# Pairing with the Strands of an Lsr2 Family Protein

An exposed beta strand poses an awkward chemical problem. Its backbone is already content to hydrogen-bond with water, so a partner must replace those bonds while accommodating the greasy and charged side chains nearby. Our target, an Lsr2 family protein from Cryobacterium, presents two such strands with a helical surface alongside. Every structure and binding outcome here comes from computation rather than measurement.

Here is the target: MKKTTVQLLDDLDGTVIENGSGATVSFTFEGDSYEIDLSAGNLAEFRSAVKPYINVSRRVGYVPAKPRGASSAGSDRAELQAIRAWAAANGTHVSDRGRISGTVREAYAKAQA

And here is our starting minibinder, 66 residues long: SPEEIEEVYEGENEKGETIFIFIREEKEDGREYIYIHIGPPDKDFEEHEREFREMVRRERLKRLLR

The binder's first strand pairs with target Arg58 through Gly61, and its third with target Thr24 through Thr28. Its second strand and its helix add side-chain contacts. Each mutant is made from, and compared with, the best design so far, which we call the incumbent.

## The strands and the helix beside them

We begin on the first strand. Bottom line on G11T: improved predicted binding. Glycine only grazes target Ser57, whereas threonine rests against it. Threonine also suits a strand better than flexible glycine does, so both packing and stiffening may help. This mutant becomes the incumbent.

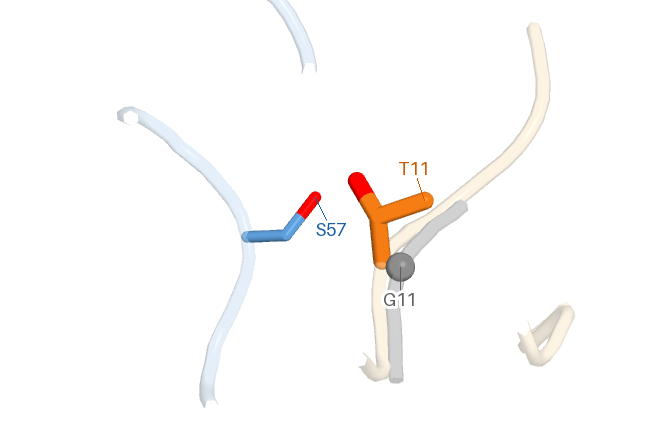
G11T beside target Ser57, with the old side chain in gray, the new one in orange and the target in blue. Throughout, dashed lines are the polar contacts of just the one model drawn; the text goes by what most predictions agree on, which may be fewer bonds.

When introduced together, E25R and I38V are predicted to impair binding. On the second strand, Glu25 forms a salt bridge with target Arg47, and arginine turns that into a meeting of positive charges. On the third, the shorter Val38 loses touch with target Phe29. Either could cost us, and the incumbent stays.

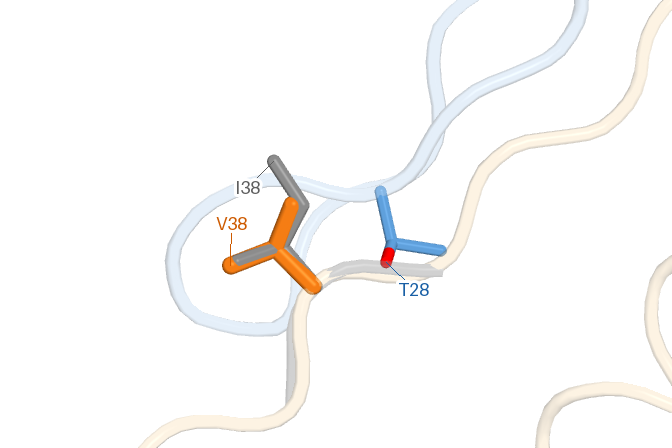
I38V near target Thr28, with the old binder laid onto the new pose.

The computed binding call for F20Y, I36L and E59R is a loss. Yet the local contacts look attractive: second-strand Tyr20 meets target Val60 and Pro64, third-strand Leu36 keeps isoleucine's partners, and the new helix arginine pairs with target Glu35 and Asp37. The pose shifts, however, and binder Arg31 loses hydrogen bonds to the target backbone, which may offset those additions. We keep none of these edits.

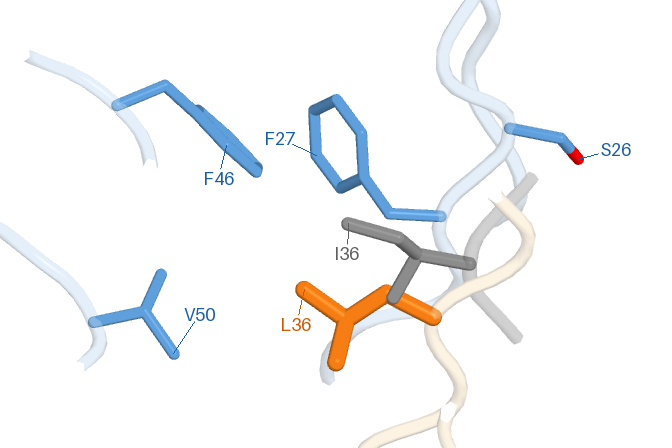
I36L among target Ser26, Phe27, Phe46 and Val50, with the old binder overlaid on the new pose.

For E4Y, I36L and F45Y, the bottom line is better predicted binding. Leu36 now reaches target Val50 as well as Phe27 and Phe46, and Tyr45, on the binder's helix, finds target Val63. Binder position 4 has no lasting contact before or after. Extra hydrophobic packing in a shifted pose may explain the gain, but I36L has now appeared in both a loss and a gain, so we cannot single it out. All three carry forward.

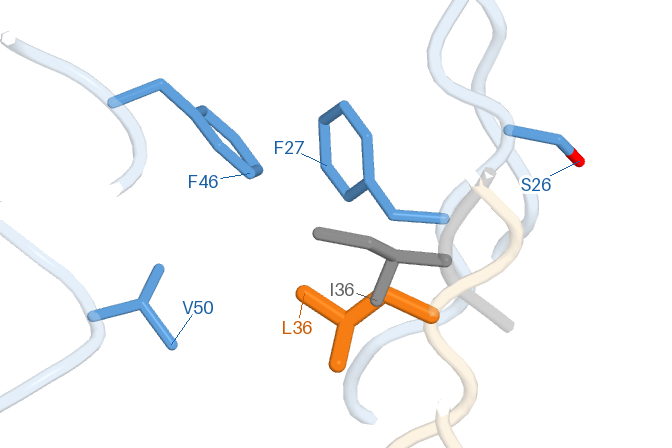
I36L with target Ser26, Phe27, Phe46 and Val50, the old binder superposed on this mutant's pose.

Introducing I5V, P40L and M55F improves modelled binding. On the binder's helix, Met55 lies against target Thr24 and Ser26; phenylalanine instead covers Ser26, Phe27, Thr28 and Ser33, plausibly because a broad ring fits the face of a sheet. The pose moves, binder Val5 meets target Ala65, and binder Glu6 gains backbone pairing with target Val63. Leu40, in a binder loop, finds no regular partner. The trio gives us our new incumbent.

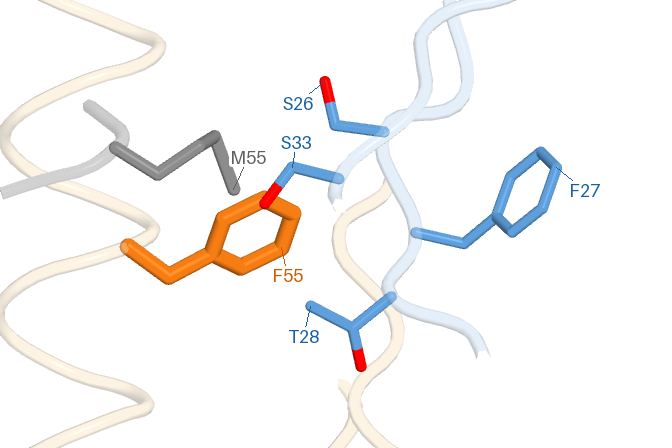
M55F against target Ser26, Phe27, Thr28 and Ser33, with the old binder laid onto the new pose.

## The first strand and the ends of the chain

The call for V5W, E6F and E10H is a large predicted loss. All three sit on the first strand. His10 keeps the backbone bond to target Arg58 but gives up glutamate's salt bridge to it. Phe6 loses its backbone pairing with target Val63, and bulky Trp5 simply meets the same target Ala65. The lost polar contacts are likely suspects, and the incumbent stands.

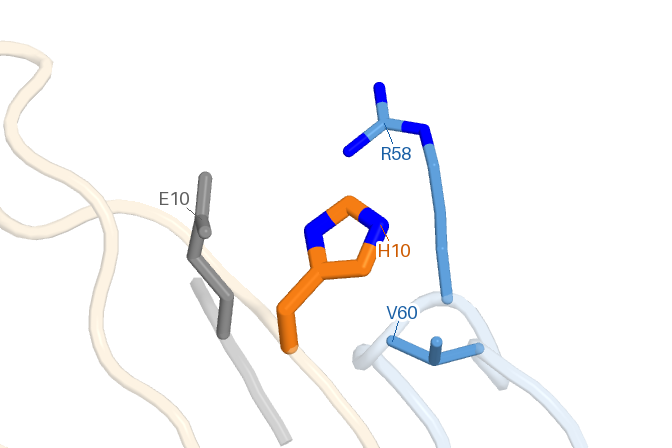
E10H beside target Arg58 and Val60.

Bottom line on E10D, R60M and R63K: much poorer predicted binding. This mutant cannot be placed reliably on the target, so we have no new contacts to read. Aspartate keeps the charge of binder Glu10 but may be too short for target Arg58. The two replaced helix arginines have no stable target contacts in the incumbent, which we retain.

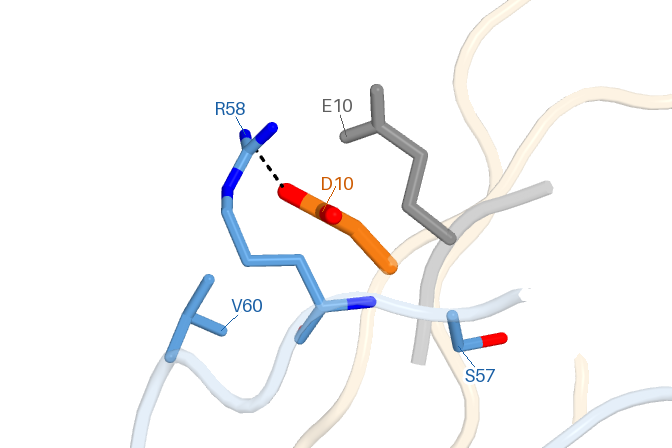
E10D with target Ser57, Arg58 and Val60.

On its own, P2F is predicted to impair binding severely. Pro2 lies in a loop at the binder's amino terminus, without a consistent target partner, and the mutant's pose is too uncertain to interpret. The contacts do not explain this one. Proline stays.

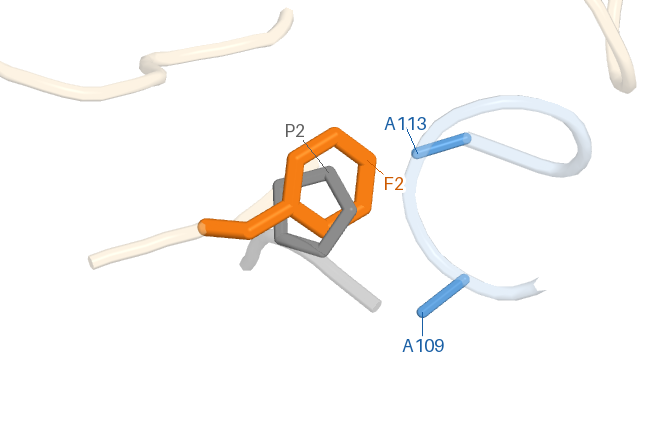
P2F with target Ala109 and Ala113, the mutant laid onto the earlier design's pose.

## The third strand and its neighbors

For E26I, I34H and R66N, the computed call is a heavy loss. Binder Ile34 nestles against target Ala23 and Val25; histidine preserves the backbone pairing but lets go of Ala23, and its polar ring probably suits this greasy spot poorly. At the binder's tail, Asn66 forfeits a salt bridge with target Glu35, while second-strand position 26 has no settled contact either way. We discard the mutant.

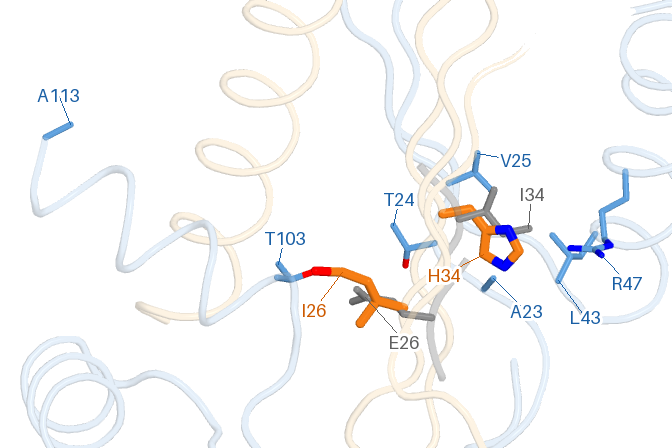
I34H and E26I, with target residues including Ala23, Val25, Leu43 and Arg47.

The bottom line for T11S, I34L and L36H is far weaker modelled binding. Ser11 still touches target Ser57, but Leu34 loses target Ala23. His36 actually touches more than the incumbent's leucine, meeting target Phe46 and Val50 as well as Phe27. Burying a polar ring among hydrocarbons generally carries a price for stripping away its water, which may be the trouble here. The incumbent holds.

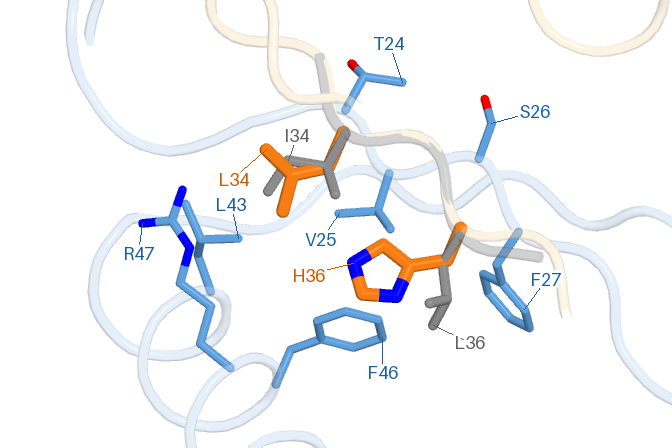
I34L and L36H, with target residues including Val25, Phe27, Leu43 and Phe46.

## Along both edges of the sheet

When we introduce E10I, I21V and L64P, predicted binding falls sharply. Ile10 retains backbone pairing with target Arg58 but has no charge to offer it, and second-strand Val21 scarcely reaches target Ile54, which isoleucine sits against. Proline may also disturb the end of the binder's helix, since nearby Arg66 loses its salt bridge to target Glu35. Nothing carries forward.

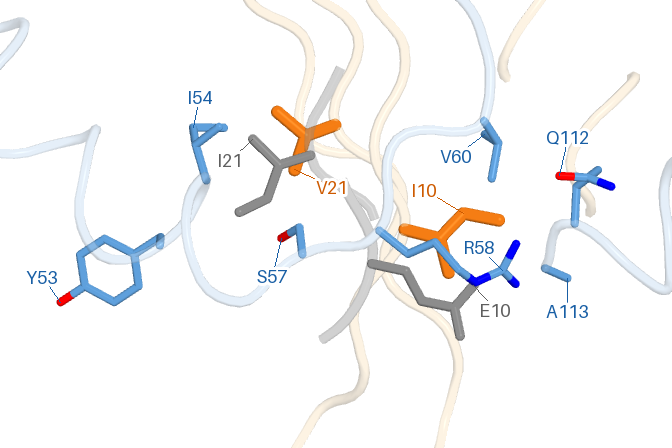
E10I and I21V, with target residues including Ile54, Arg58 and Val60.

The binding call for E6K and D42G is a predicted gain. Lys6 makes the same backbone bond and packing contact with target Val63 as glutamate, and binder loop position 42 has no persistent partner. Elsewhere, binder Glu3, Phe20 and Ile34 pick up target Lys66, Val60 and Leu43, respectively, although binder Glu7 loses a salt bridge. The edited residues' own contacts offer no explanation, so the effect may be indirect. Both edits enter the incumbent.

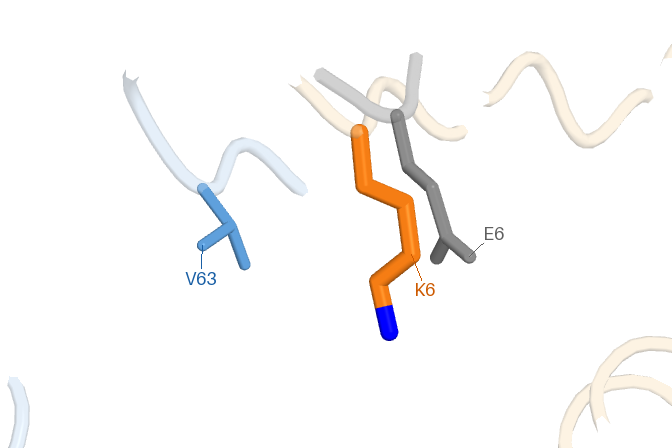
E6K beside target Val63.

Bottom line on K6T, E32A and I38N: much worse computed binding. Thr6 holds on to target Val63, and Asn38 to target Thr28. The clearest chemical change is on the third strand, where Ala32 keeps its backbone pairing but drops glutamate's salt bridge with target Arg47. That is a reasonable suspect, though the first strand's contacts rearrange too. We stay with the incumbent.

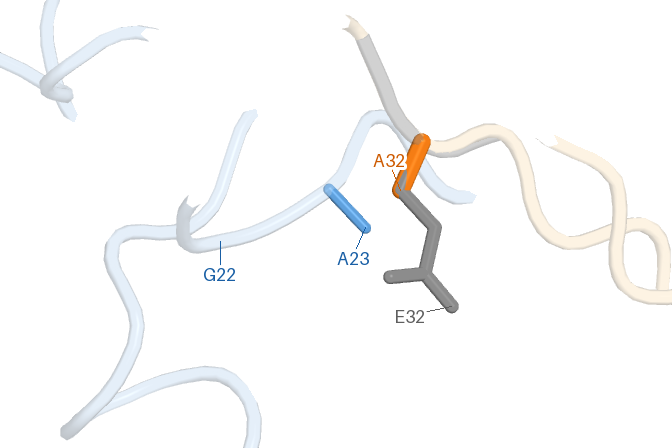
E32A near target Gly22 and Ala23, with the old binder overlaid on the new pose.

Put into this binder, Y9E and E10Y are expected to impair binding greatly. Tyr9 spreads across target Ile54, Ser57 and Arg59, whereas glutamate keeps only Ile54. Tyr10 loses both the salt bridge and the backbone bond to target Arg58, and the pose shifts. Neighboring side chains point to opposite faces of a strand, so this swap probably puts each chemistry on an unsuitable side. We set it aside.

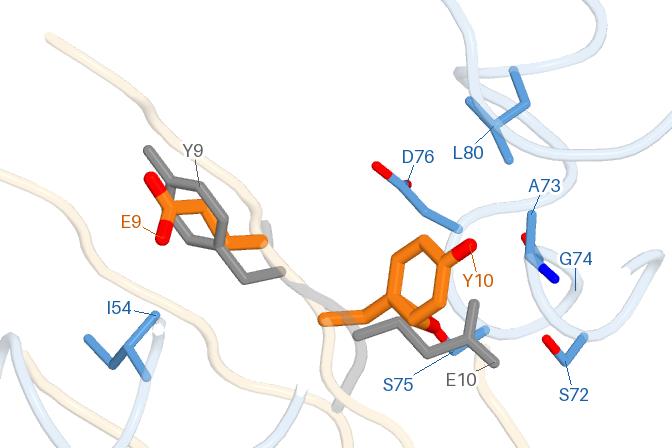
Y9E and E10Y with target residues including Ile54, Ser75 and Leu80, the old binder laid onto the new pose.

For V5L, H37N and E46D, the modelled call is a loss. Leu5 trades target Ala65 for Tyr62 and Pro64. On the third strand, Asn37 preserves histidine's hydrogen bond to target Thr28 but not its packing, suggesting that the ring contributes something. Position 46, on the binder's helix, has no regular contact in either form. The incumbent is unchanged.

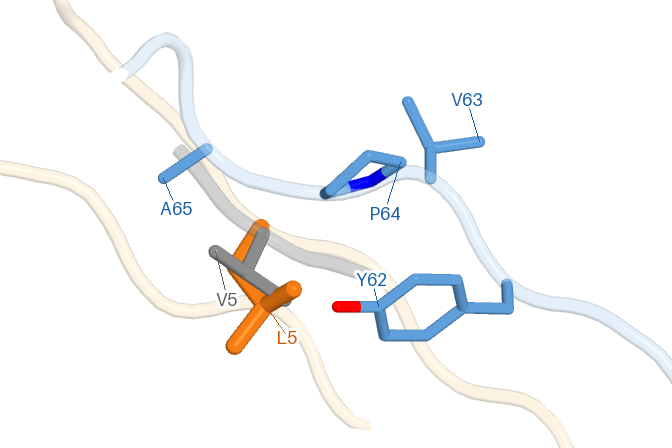
V5L alongside target Tyr62, Val63, Pro64 and Ala65.

The bottom line on F20K, R24L and E32V is poorer predicted binding. On the second strand, Lys20 abandons phenylalanine's contact with target Val60, while position 24 remains without a stable partner. Val32, like alanine before it, still touches target Ala23 but cannot pair with the charge on target Arg47. Either missing interaction could be responsible, and these edits are dropped.

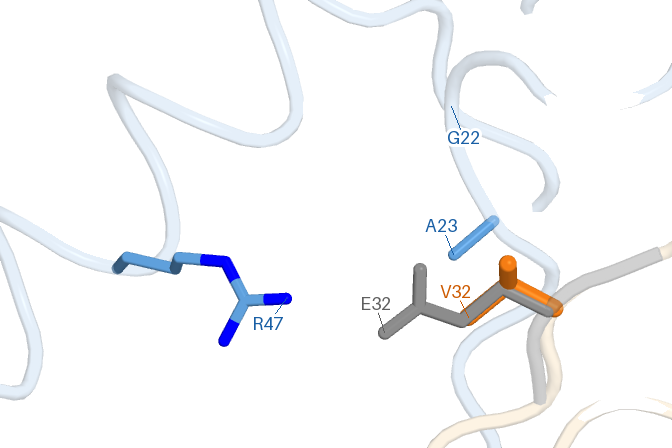
E32V with target Gly22, Ala23 and Arg47.

When introduced together, K6E and V8A leave predicted binding about the same. Glu6 retains backbone pairing and packing with target Val63, and Ala8 does likewise with target Val60 and Gly61. Perhaps the backbone does most of the work at these positions, though the two edits could also offset each other. We keep the incumbent.

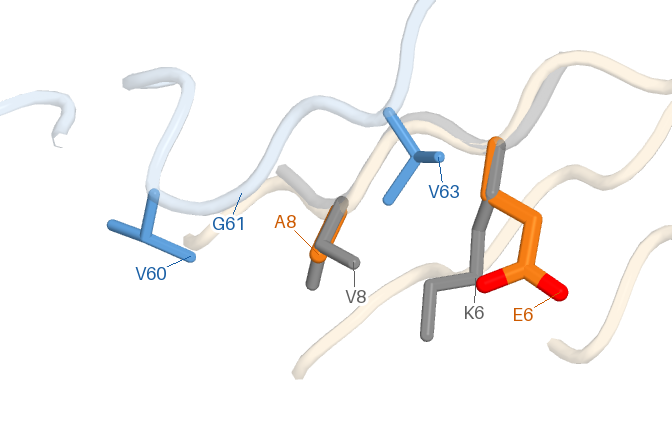
K6E and V8A along target Val60, Gly61 and Val63.

## The interface as a whole

Our best design carries E4Y, I5V, E6K, G11T, I36L, P40L, D42G, F45Y and M55F. It is predicted to bind far better than the starting design, and its interface is modelled with confidence.

Here is its sequence: SPEYVKEVYETENEKGETIFIFIREEKEDGREYIYLHIGLPGKDYEEHEREFREFVRRERLKRLLR

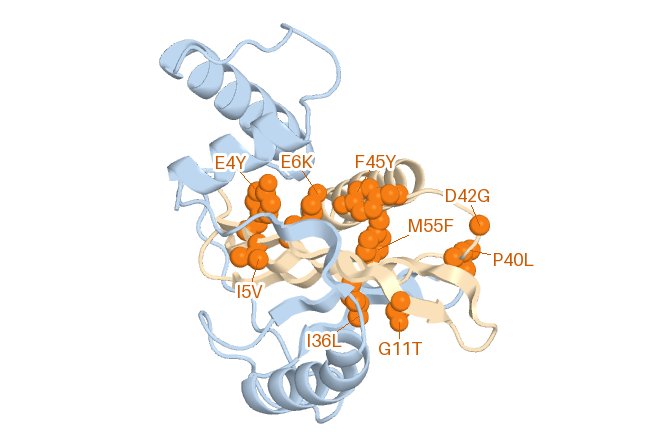
The final complex, with the target in pale blue, the binder in pale orange and side chains that differ from the start as orange spheres.

So what does this target want? The predictions favor backbone pairing along both strands: binder positions 6, 8 and 10 against the target stretch from Arg58 to Val63, and binder positions 32, 34 and 36 against target Thr24 to Thr28. Because most edits arrive in groups, the side-chain preferences are inferences.

For charge, the predictions favor glutamates facing the target's arginines, with binder Glu10 at Arg58, and binder Glu25 and Glu32 at Arg47. Every mutant that replaces one of these fares worse, even the one carrying aspartate.

For packing, they favor isoleucine at binder position 34 and an aliphatic residue such as leucine at 36, over target Val25, Phe27 and their hydrophobic neighbors. They also favor binder Tyr9 and Ile21 on target Ile54, binder Phe20 on target Val60, and binder Phe55 across target Ser26 to Thr28. Threonine at binder position 11, against target Ser57, is the one gain we can assign to a single edit.

They argue against polar rings at binder positions 34 and 36, against a positive charge beside target Arg47, and against assuming that a residue with no lasting contact, such as binder Pro2, is free to change.